# Tuning an antibody against thioredoxin, side chain by side chain

The thioredoxin surface this antibody covers includes a short helix bearing acidic side chains, a nearby arginine, and a loop that mixes greasy residues with small hydroxyl groups. The heavy chain sits over the helix and reaches into the loop, where the light chain joins it.

Thioredoxin sequence: MVNQLTRENFEKVIKENSIVVVEFYSATCKHCKKLEAGIAELSEEAGNEVYFGKVLVSDELALADEYEITSVPTLLYFKDGEIREKSIGFTHKLIIAENIKKL

Starting heavy and light variable domains: VH: QVQLQQSGPRLVRPSQTLSLTCAISGDSLFTSKIRWSWIRQSPSRGLEWLGRTHYIERWRNYYAVSVKSRITVNPDTSRNQFTLQLNSVTPEDTALYYCARVYVYPSLNEAVDYWGQGTLVTVSS VL: QSALTQPASVSGSPGQSITISCTGTSSDARNINYVSWYQQHPDKAPKVLLYDDSKRPSGVSSRFSGSKSGNTASLTISGLQAEDQADYHCSSPGPGGNIVFGGGTKLTVL

Folding the sequences together gives this model.
């Protein structure tokens, strides 16, 4: 399950989950839609081990600014509340899974 | 119509502070998709972004690593202006300085859609 | 994106098409970010021609077009005119809210 994140719940989610993967996206982004299909598959495979979230940048300019997001899609990988990895642009689900294992 | 009008001294001595002001007409400092920026141009380095201030829930400032220890960009909301202060200048800071309105698109790409007229600042003893 | 490389100069004759490239550094194996393009006539501030690789602001001639493939963006000017003689700059978002500019390309119309 991929959950919508906003300024109101972002910090809580990052702190309360060991591994969090967050997609920053926009509504009209074709590469984001393709990436989200792969993330949906991973979220079912990972069960409760990985929290998957997404942030709509048009609604959350402050979050995008704080995390220095410069294009969509971008994935941020959090381990124990800290950023450990970042993927810019379309990223195949196998690469995302590999990045998660390295956290 | 948006216009950016620059002011400030054109000659600054080494080790002193370069101070420039950009007055905005036809827009508000508080527009959340705008980054109020300073950019300089020299023959050796071309166009070089220096830093910005912008308002998203609060004032935020971002600076180029090359000048981060010496630069301040501040809004002046009462005058609808923003300023550049660059401390401890050397002759390498000699350049044509522009203030700029940078628009952030939904893609998060940025483009400068309005430029000030430019101020050629010479740093010389 | 840490650096953008442009050719120092290009030239063409009236009526021809020319292309100016903007390439990210070889140390960046990923695609470059979205690119914007600027035209700068002598003694004037730059003027935006394109954003998001290929989109034209209102008032910019359709003779200016853009594309991007891999780590290289391109500005194409068709039907060259004398007034196109200028410097051309590319830019892309950089780290920390930065804007990274290419070194610029001088276009001469012969």
């Amino acid at each position: 399950m991929v959950n919508q994140l906003t300024r109101e719940n972002f910090e809580k989610v990052i702190k309360e989950n060991s591994i969090v993967v967050v997609e920053f996206y926009s509504a009209t982004c074709k590469h984001c839609k393709k990436l989200e299909a792969g993330i949906a598959e991973l979220s079912e495979e990972a069960g409760n081990e990985v929290y998957f979230g997404k942030v709509l940048v048009s609604d959350e300019l402050a979050l995008a600014d704080e995390y220095e997001i410069t294009s969509v899609p971008t994935l941020l990988y959090f381990k124990d509340g800290e950023i450990r990895e970042k993927s810019i642009g379309f990223t195949h689900k196998l690469i995302i899974a590999e990045n998660i294992k390295k956290l | 119509q948006v216009q950016l009008q620059q002011s400030g001294p054109r000659l600054v001595r080494p080790s002193q502070t370069l101070s420039l002001t950009c007055a905005i007409s036809g827009d508000s400092l508080f527009t959340s998709k705008i980054r109020w920026s300073w950019i300089r141009q020299s023959p050796s380095r071309g166009l070089e972004w220096l830093g910005r201030t912008h308002y998203i829930e609060r004032w935020r400032n971002y600076y180029a690593v090359s000048v981060k220890s010496r630069i301040t960009v501040n809004p002046d909301t009462s005058r609808n202006q923003f300023t550049l202060q660059l401390n401890s200048v050397t002759p390498e800071d000699t350049a044509l300085y522009y203030c700029a309105r940078v628009y952030v698109y939904p893609s998060l790409n940025e483009a400068v859609d309005y430029w000030g007229q430019g101020t050629l600042v010479t740093v010389s003893s | 994106q840490s650096a953008l490389t442009q050719p120092a100069s290009v030239s063409g004759s009236p009526g021809q098409s020319i292309t100016i490239s903007c390439t990210g550094t070889s140390s960046d194996a990923r695609n470059i970010n979205y690119v914007s393009w600027y035209q700068q006539h002598p003694d004037k501030a730059p003027k935006v021609l394109l954003y998001d690789d290929s989109k034209r602001p209102s008032g910019v001639s359709s003779r200016f077009s853009g594309s991007k493939s891999g780590n290289t963006a391109s500005l194409t000017i068709s039907g060259l005119q004398a007034e196109d003689q200028a410097d051309y700059h590319c830019s892309s978002p950089g780290p920390g809210g930065n804007i990274v500019f290419g070194g610029g390309t001088k276009l001469t119309v012969l």

All structures and binding effects here are computed, with nothing measured. Numbering runs sequentially along each chain, without an antibody scheme. Binder residues are marked heavy or light, and each trial modifies the template, meaning the best design so far.

## Heavy Pro106→Glu

Heavy Pro106, in CDR-H3, only brushes target Ser26 and Val57. Is heavy Pro106→Glu worth making? Probably, yes: a gain in binding is predicted, and this becomes the template.

Glutamate keeps those faint contacts and also grazes target Ala27, Thr28 and Ser58, while heavy Leu108 leaves target Ser71. A longer, polar side chain may suit this hydroxyl-rich edge.

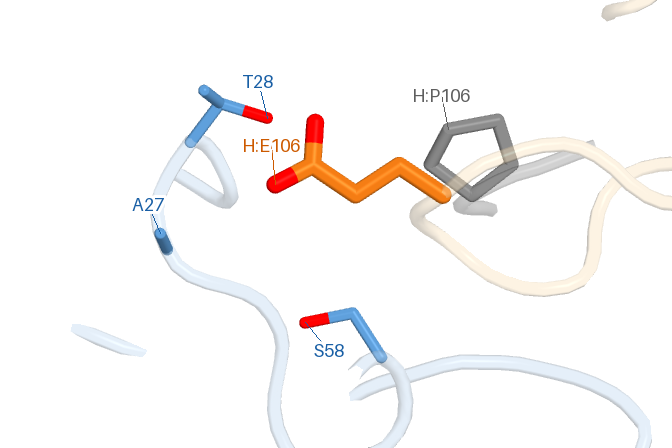
Heavy Pro106→Glu, with the old side chain gray, the new one orange, and target Ala27, Thr28 and Ser58 blue. The close-ups each come from a single predicted structure, whose polar contacts are dashed; the text follows the consensus of the predictions, so the two can differ.

## Heavy Glu106→Val/Leu108→Asn

Heavy Glu106 skims that edge, while heavy Leu108 nestles against target Val57, Ile69 and Thr70. Does heavy Glu106→Val/Leu108→Asn leave binding unchanged? No, predicted binding drops sharply.

No reliable bound arrangement emerges. Putting a polar amide against greasy residues is a plausible cause, but either substitution could contribute.

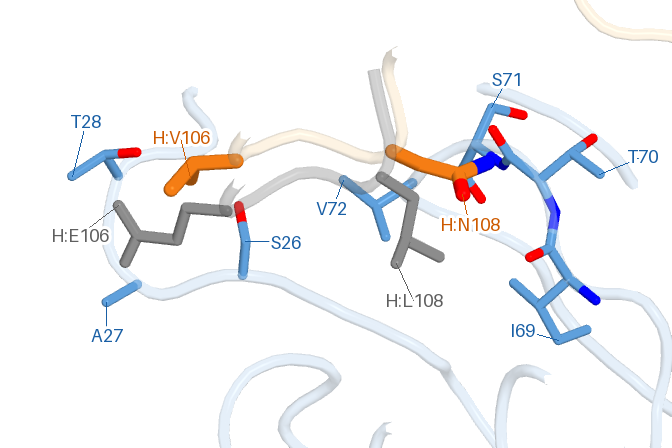
Heavy Glu106→Val/Leu108→Asn laid onto the template's pose, near target Ser26, Thr28, Ile69 and Thr70.

## Light Tyr34→Arg/Gly94→Ser

Light Tyr34 rests on target Ser71 and hydrogen-bonds to the target's Val72 backbone; light Gly94 has no lasting contact. With light Tyr34→Arg/Gly94→Ser, does the binder hold on any differently? Yes, it is predicted to lose some hold.

Arginine preserves the hydrogen bond but not the packing, and serine grazes target Thr70. The missing aromatic ring may explain the loss.

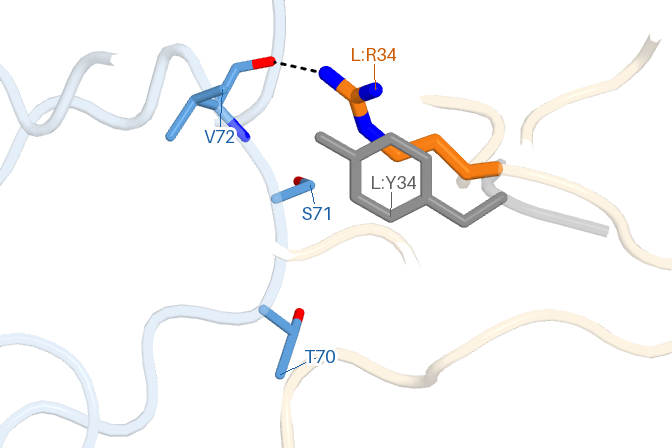
Light Tyr34→Arg beside target Thr70, Ser71 and Val72.

## Heavy Ser107→Leu/light Pro93→Ser

Heavy Ser107 hydrogen-bonds to target Ser26, and light Pro93 just reaches target Thr70. How does heavy Ser107→Leu/light Pro93→Ser affect the bound state? It is predicted to be greatly destabilised.

The binder cannot be placed with confidence, so contacts offer no explanation and neither substitution can be singled out.

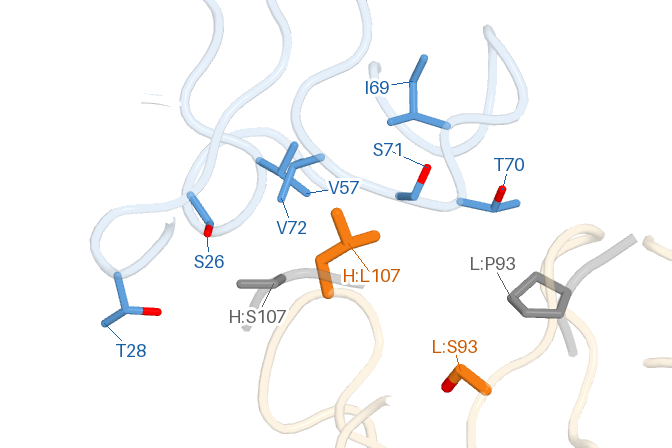
Heavy Ser107→Leu/light Pro93→Ser with target Ser26, Val57 and Thr70.

## Light Asn31→Tyr/Gly97→Met

Light Asn31 has no regular target partner, and light Gly97 skims target Thr70. Would light Asn31→Tyr/Gly97→Met be an upgrade? Yes, a predicted upgrade, and both substitutions join the template.

Methionine lies against target Glu68 and Thr70, while tyrosine brushes target Ile88. Methionine plausibly fills space that glycine leaves empty, though the two contributions are not separated.

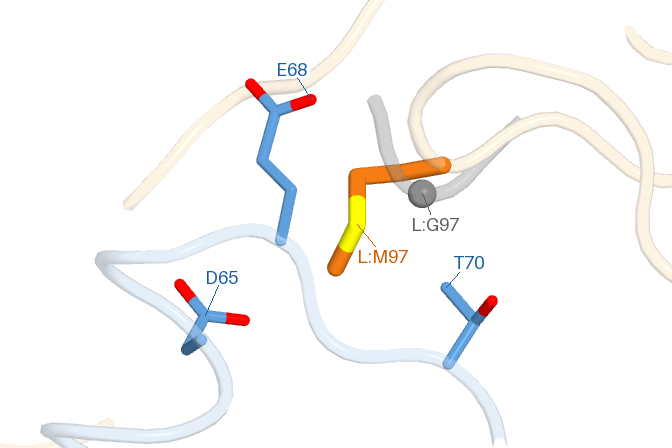
Light Gly97→Met near target Asp65, Glu68 and Thr70.

## Heavy Leu108→Tyr

Heavy Leu108 sits against target Val57, Ile69 and Thr70. Is heavy Leu108→Tyr worth it? Probably not; binding is predicted to fall.

Tyrosine keeps those partners, adds target Ser71 and Val72, and hydrogen-bonds to the target's Ile69 backbone. However, heavy Arg52 loses its salt bridge to target Asp65, and heavy Ser107 and light Asn33 lose hydrogen bonds. The larger ring may gain its contacts by unsettling its neighbours.

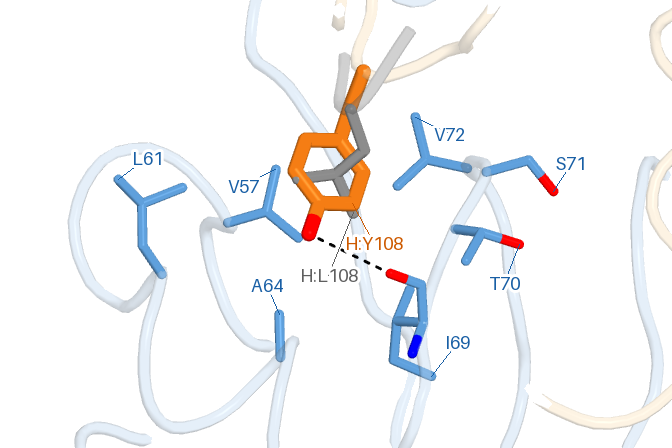
Heavy Leu108→Tyr among target Val57, Ile69, Thr70, Ser71 and Val72.

## Heavy His54→Phe/light Lys55→Asn

Heavy His54 hydrogen-bonds to target Asp65, while light Lys55 makes no consistent contact. Does heavy His54→Phe/light Lys55→Asn leave binding unchanged? Yes, predicted binding is about the same, and the template stays.

Phenylalanine leans on target Asp65, which loses the hydrogen bond, its salt bridge with heavy Arg52 and its packing with heavy Ile56. The asparagine finds no partner. The ring's packing may offset the losses.

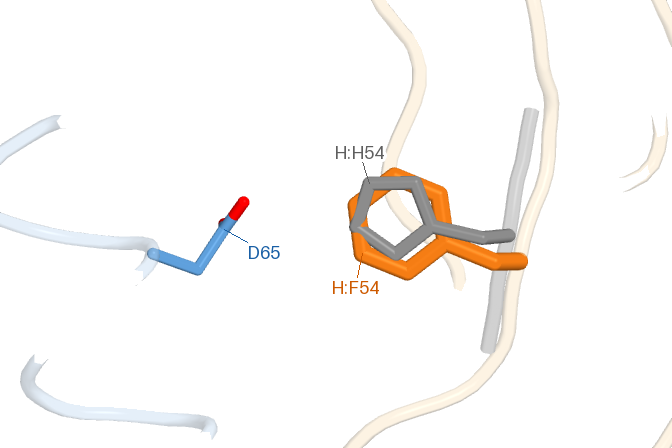
Heavy His54→Phe beside target Asp65.

## Light Tyr34→Val

Light Tyr34 engages target Ser71 and the backbone of target Val72. Does light Tyr34→Val change the binder's hold? Yes, the modelled hold weakens.

Valine keeps neither contact. It is probably too short to reach the loop, and it has no hydroxyl to offer the backbone.

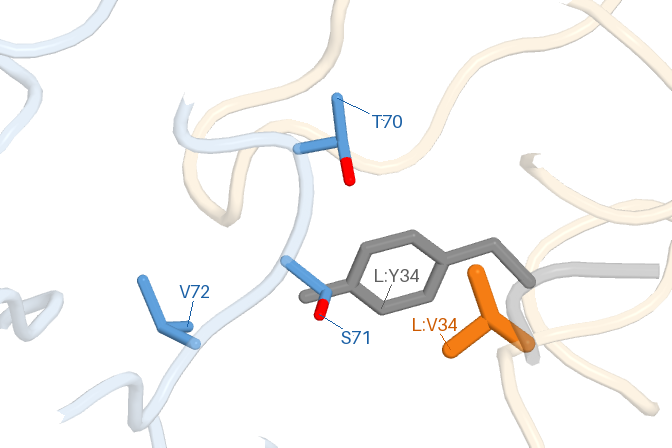
Light Tyr34→Val with target Thr70, Ser71 and Val72.

## Heavy Leu108→Gly

Heavy Leu108 fills the space beside target Val57, Ile69 and Thr70. What does heavy Leu108→Gly do to the bound state? The prediction is strong destabilisation.

Glycine merely grazes target Thr70 and Ser71, and heavy Ser107 trades its hydrogen bond with target Ser26 for a backbone one with target Val72. This lone substitution suggests that leucine's hydrophobic bulk anchors the interface.

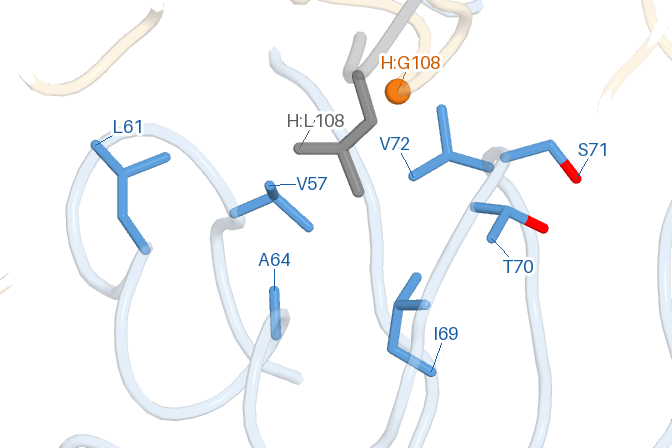
Heavy Leu108→Gly near target Val57, Ile69, Thr70 and Ser71.

## Heavy Leu108→Pro/light Met97→Lys

Heavy Leu108 occupies its greasy patch, and light Met97 covers target Glu68 and Thr70. Suppose we make heavy Leu108→Pro/light Met97→Lys: is that an upgrade? No, a large downgrade is predicted.

The binder adopts a different pose. Proline meets target Asn48 and Tyr51, while lysine lies on target Glu44 and hydrogen-bonds to the backbones of target Ser43 and Ala46. Replacing both hydrophobic side chains probably undermines the original site.

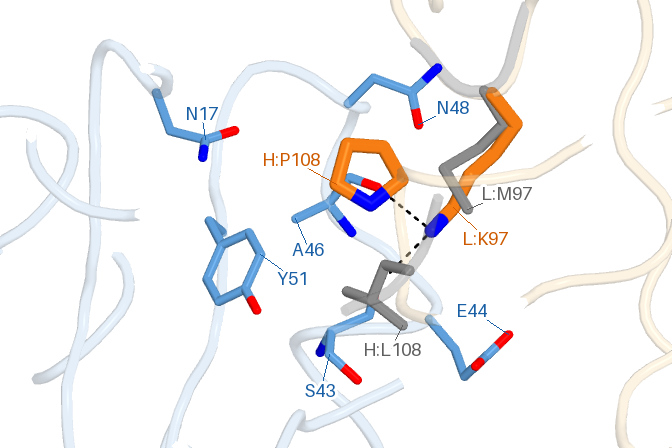
Heavy Leu108→Pro/light Met97→Lys, with the old binder laid onto the new pose, near target Ser43, Glu44, Ala46, Asn48 and Tyr51.

## Heavy Glu57→Gly/light Asn33→Asp

Heavy Glu57 lies against target Arg7 in a salt bridge, and light Asn33 hydrogen-bonds to target Ser71. Is heavy Glu57→Gly/light Asn33→Asp worthwhile? Probably not; weaker binding is expected.

Neither replacement keeps a steady contact, and heavy Ile56 slips off target Leu61. Either lost polar interaction could matter.

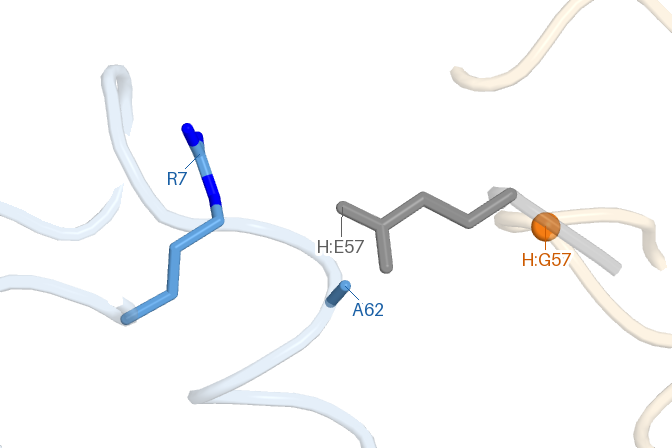
Heavy Glu57→Gly beside target Arg7 and Ala62.

## Heavy His54→Phe/light Tyr31→Gly

Heavy His54 hydrogen-bonds to target Asp65, and light Tyr31 brushes target Ile88. Does binding stay level with heavy His54→Phe/light Tyr31→Gly? No, it is predicted to go down.

Phenylalanine again rests on target Asp65 as heavy Arg52 loses its salt bridge, and glycine has no lasting contact. Since the earlier phenylalanine variant is tolerated, suspicion falls on removing the tyrosine, although its faint contact explains little.

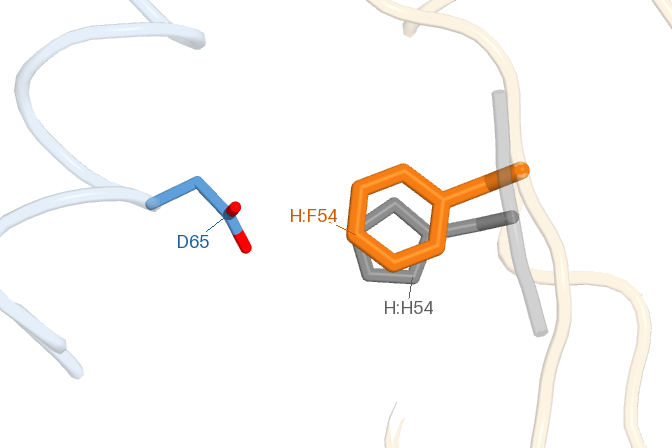
Heavy His54→Phe next to target Asp65.

## Heavy Ser32→Leu/Leu108→Gln

Heavy Ser32 skims target Leu61, while heavy Leu108 presses on target Val57, Ile69 and Thr70. Does the binder grip differently with heavy Ser32→Leu/Leu108→Gln? Yes, its predicted grip is far weaker.

The pose shifts. The new leucine still only skims target Leu61, and glutamine contacts target Val57, Thr70, Ser71 and Val72 but misses Ile69. A polar amide again seems poorly suited here, though it is not tested alone.

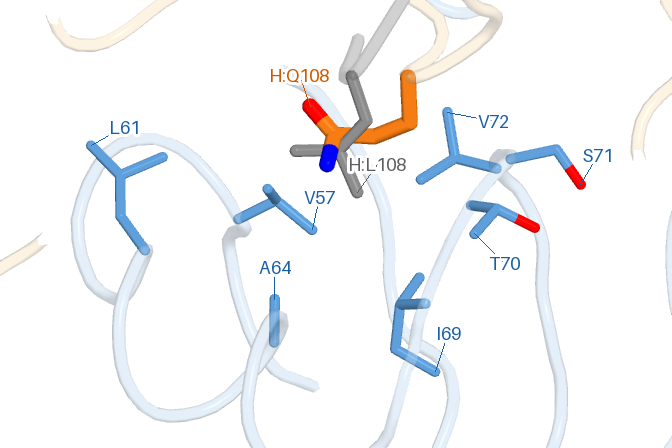
Heavy Leu108→Gln among target Val57, Ile69, Thr70, Ser71 and Val72.

## Heavy Ile56→Leu/light Pro93→Ala

Heavy Ile56 lies across target Leu61, Ala62 and Asp65, and light Pro93 grazes target Thr70. How does the bound state respond to heavy Ile56→Leu/light Pro93→Ala? It is predicted to be stabilised, and both substitutions enter the template.

Each replacement keeps the same partners. Elsewhere, heavy Glu57 settles onto target Ala62, while heavy Tyr62 stops packing against target Asp65 and heavy Ser107 loses its bond to target Ser26. The contacts give no clear reason for the gain; a subtly easier fit is possible.

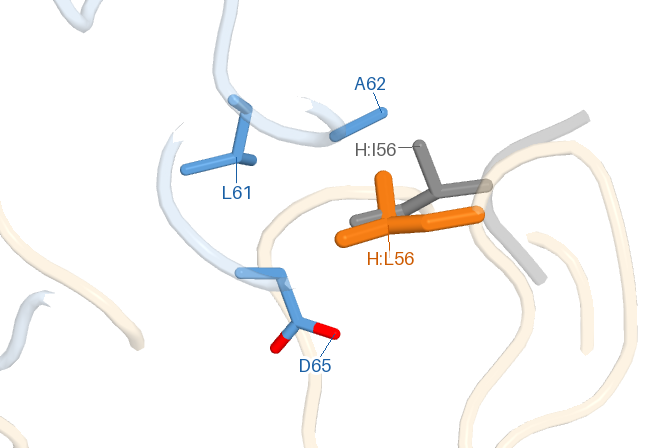
Heavy Ile56→Leu against target Leu61, Ala62 and Asp65.

## Heavy Glu57→Asp

Heavy Glu57 now pairs with target Arg7, touches target Ala62 and sits near the like charge of target Glu66. Would heavy Glu57→Asp be an upgrade? No, the prediction is more of a wash, so the template stays.

The shorter aspartate only grazes target Ala62, and heavy Arg58 and Arg60 lose salt bridges to target Glu66. Light Met97 gains contact with target Asp65. Negative charge near target Arg7 may suffice without a direct bridge.

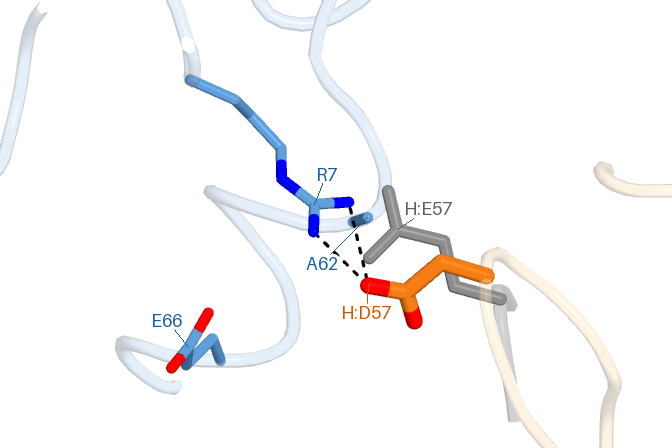
Heavy Glu57→Asp near target Arg7, Ala62 and Glu66.

## Heavy Leu56→Val/Glu106→Pro

Heavy Leu56 covers target Leu61, Ala62 and Asp65. Heavy Glu106 now rests on target Ser26 and Thr28, hydrogen-bonding to the latter. Is heavy Leu56→Val/Glu106→Pro worth making? Probably not; binding is predicted to fall steeply.

Valine no longer reaches target Asp65, and proline makes only glancing contacts, without the hydrogen bond. Undoing the first trial's gain likely hurts, and the shorter valine may add to the cost.

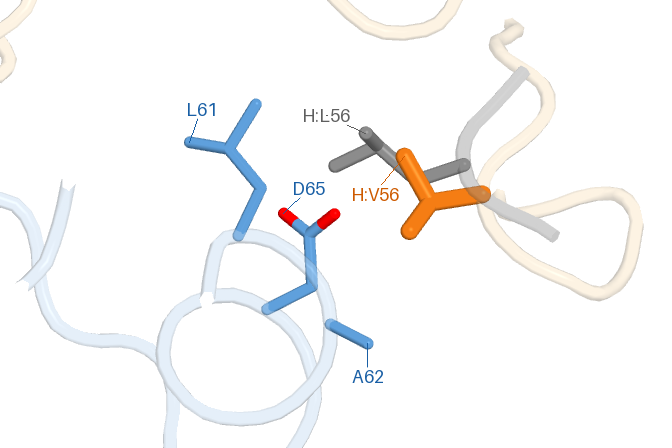
Heavy Leu56→Val beside target Leu61, Ala62 and Asp65.

## Heavy Glu57→Ala/light Asp28→Pro

Heavy Glu57 engages target Arg7 and Ala62, whereas light Asp28 has no stable target contact. Does heavy Glu57→Ala/light Asp28→Pro leave binding as it is? No, computed binding declines.

Neither new residue engages the target, and heavy Arg58 loses its bridge to target Glu66. The tolerated aspartate variant loses that bridge too, so the missing charge, or proline's effect on CDR-L1, is a likelier cause.

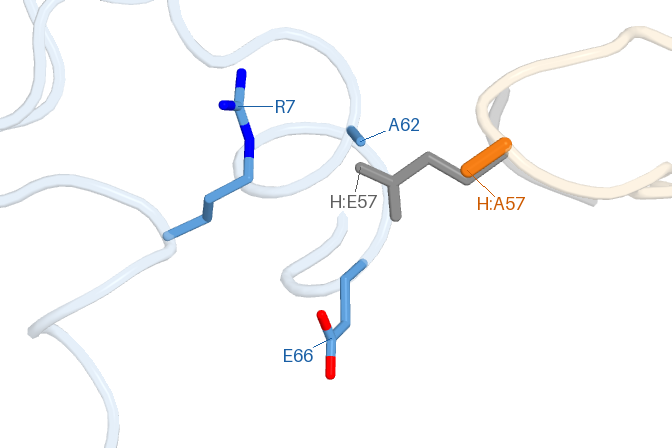
Heavy Glu57→Ala with target Arg7, Ala62 and Glu66.

## Heavy Glu57→Tyr/light Tyr34→Leu

Heavy Glu57 bridges to target Arg7, and light Tyr34 holds target Ser71 and Val72. With heavy Glu57→Tyr/light Tyr34→Leu, does the binder hold on differently? Yes, a looser hold is predicted.

The new tyrosine lies against target Arg7 and Ala62 but cannot form a salt bridge. Leucine loses touch with the target loop, as valine does at that position. Both changes may contribute.

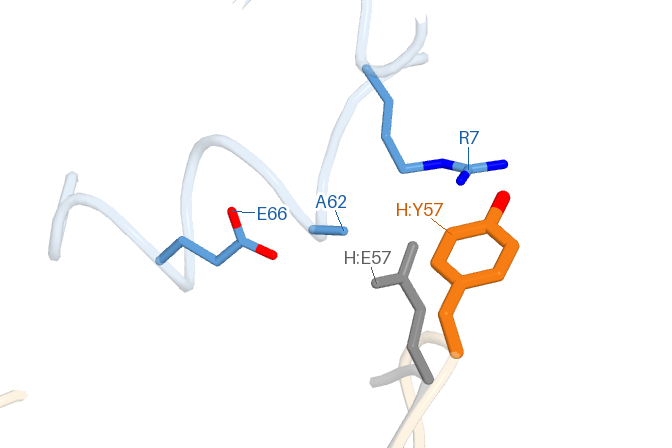
Heavy Glu57→Tyr near target Arg7, Ala62 and Glu66.

## The resulting design

The best design is the template from the fourteenth trial, carrying heavy Ile56→Leu/Pro106→Glu and light Asn31→Tyr/Pro93→Ala/Gly97→Met. It is predicted to bind far better than the start, with a confidently modelled interface.

Final sequences: VH: QVQLQQSGPRLVRPSQTLSLTCAISGDSLFTSKIRWSWIRQSPSRGLEWLGRTHYLERWRNYYAVSVKSRITVNPDTSRNQFTLQLNSVTPEDTALYYCARVYVYESLNEAVDYWGQGTLVTVSS VL: QSALTQPASVSGSPGQSITISCTGTSSDARYINYVSWYQQHPDKAPKVLLYDDSKRPSGVSSRFSGSKSGNTASLTISGLQAEDQADYHCSSAGPGMNIVFGGGTKLTVL

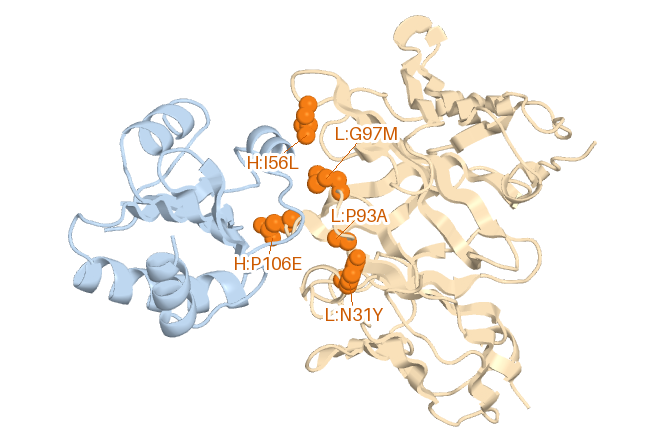
The whole final complex, with thioredoxin pale blue, the binder pale orange, and side chains that differ from the start as orange spheres.

## What thioredoxin wants from a binder

Against target Val57 and the loop from Ile69 to Val72, the predictions favor a medium-sized hydrophobic side chain: heavy Leu108 beats every variant that replaces it. Alongside, they favor light Tyr34, which supplies both a ring and a hydrogen bond to the backbone. Light Asn33 offers an amide to target Ser71, and light Met97, introduced together with light Tyr31, covers target Glu68.

On the helix, the favored design lays heavy Leu56 across target Leu61 and Ala62. Heavy Arg52, His54, Arg58 and Arg60 meet the acidic target Asp65 and Glu66, though some of those bonds can be lost without a predicted penalty. An acidic residue seems preferred at heavy position 57, near target Arg7, and glutamate outdoes proline at heavy position 106, beside target Ser26 and Thr28.

The predictions argue against making heavy position 108 tiny, polar or bulky, removing the ring from light position 34, or neutralising heavy position 57, although that last warning rests on paired substitutions. They favor side chains that fit their patch over ones that merely touch more of it.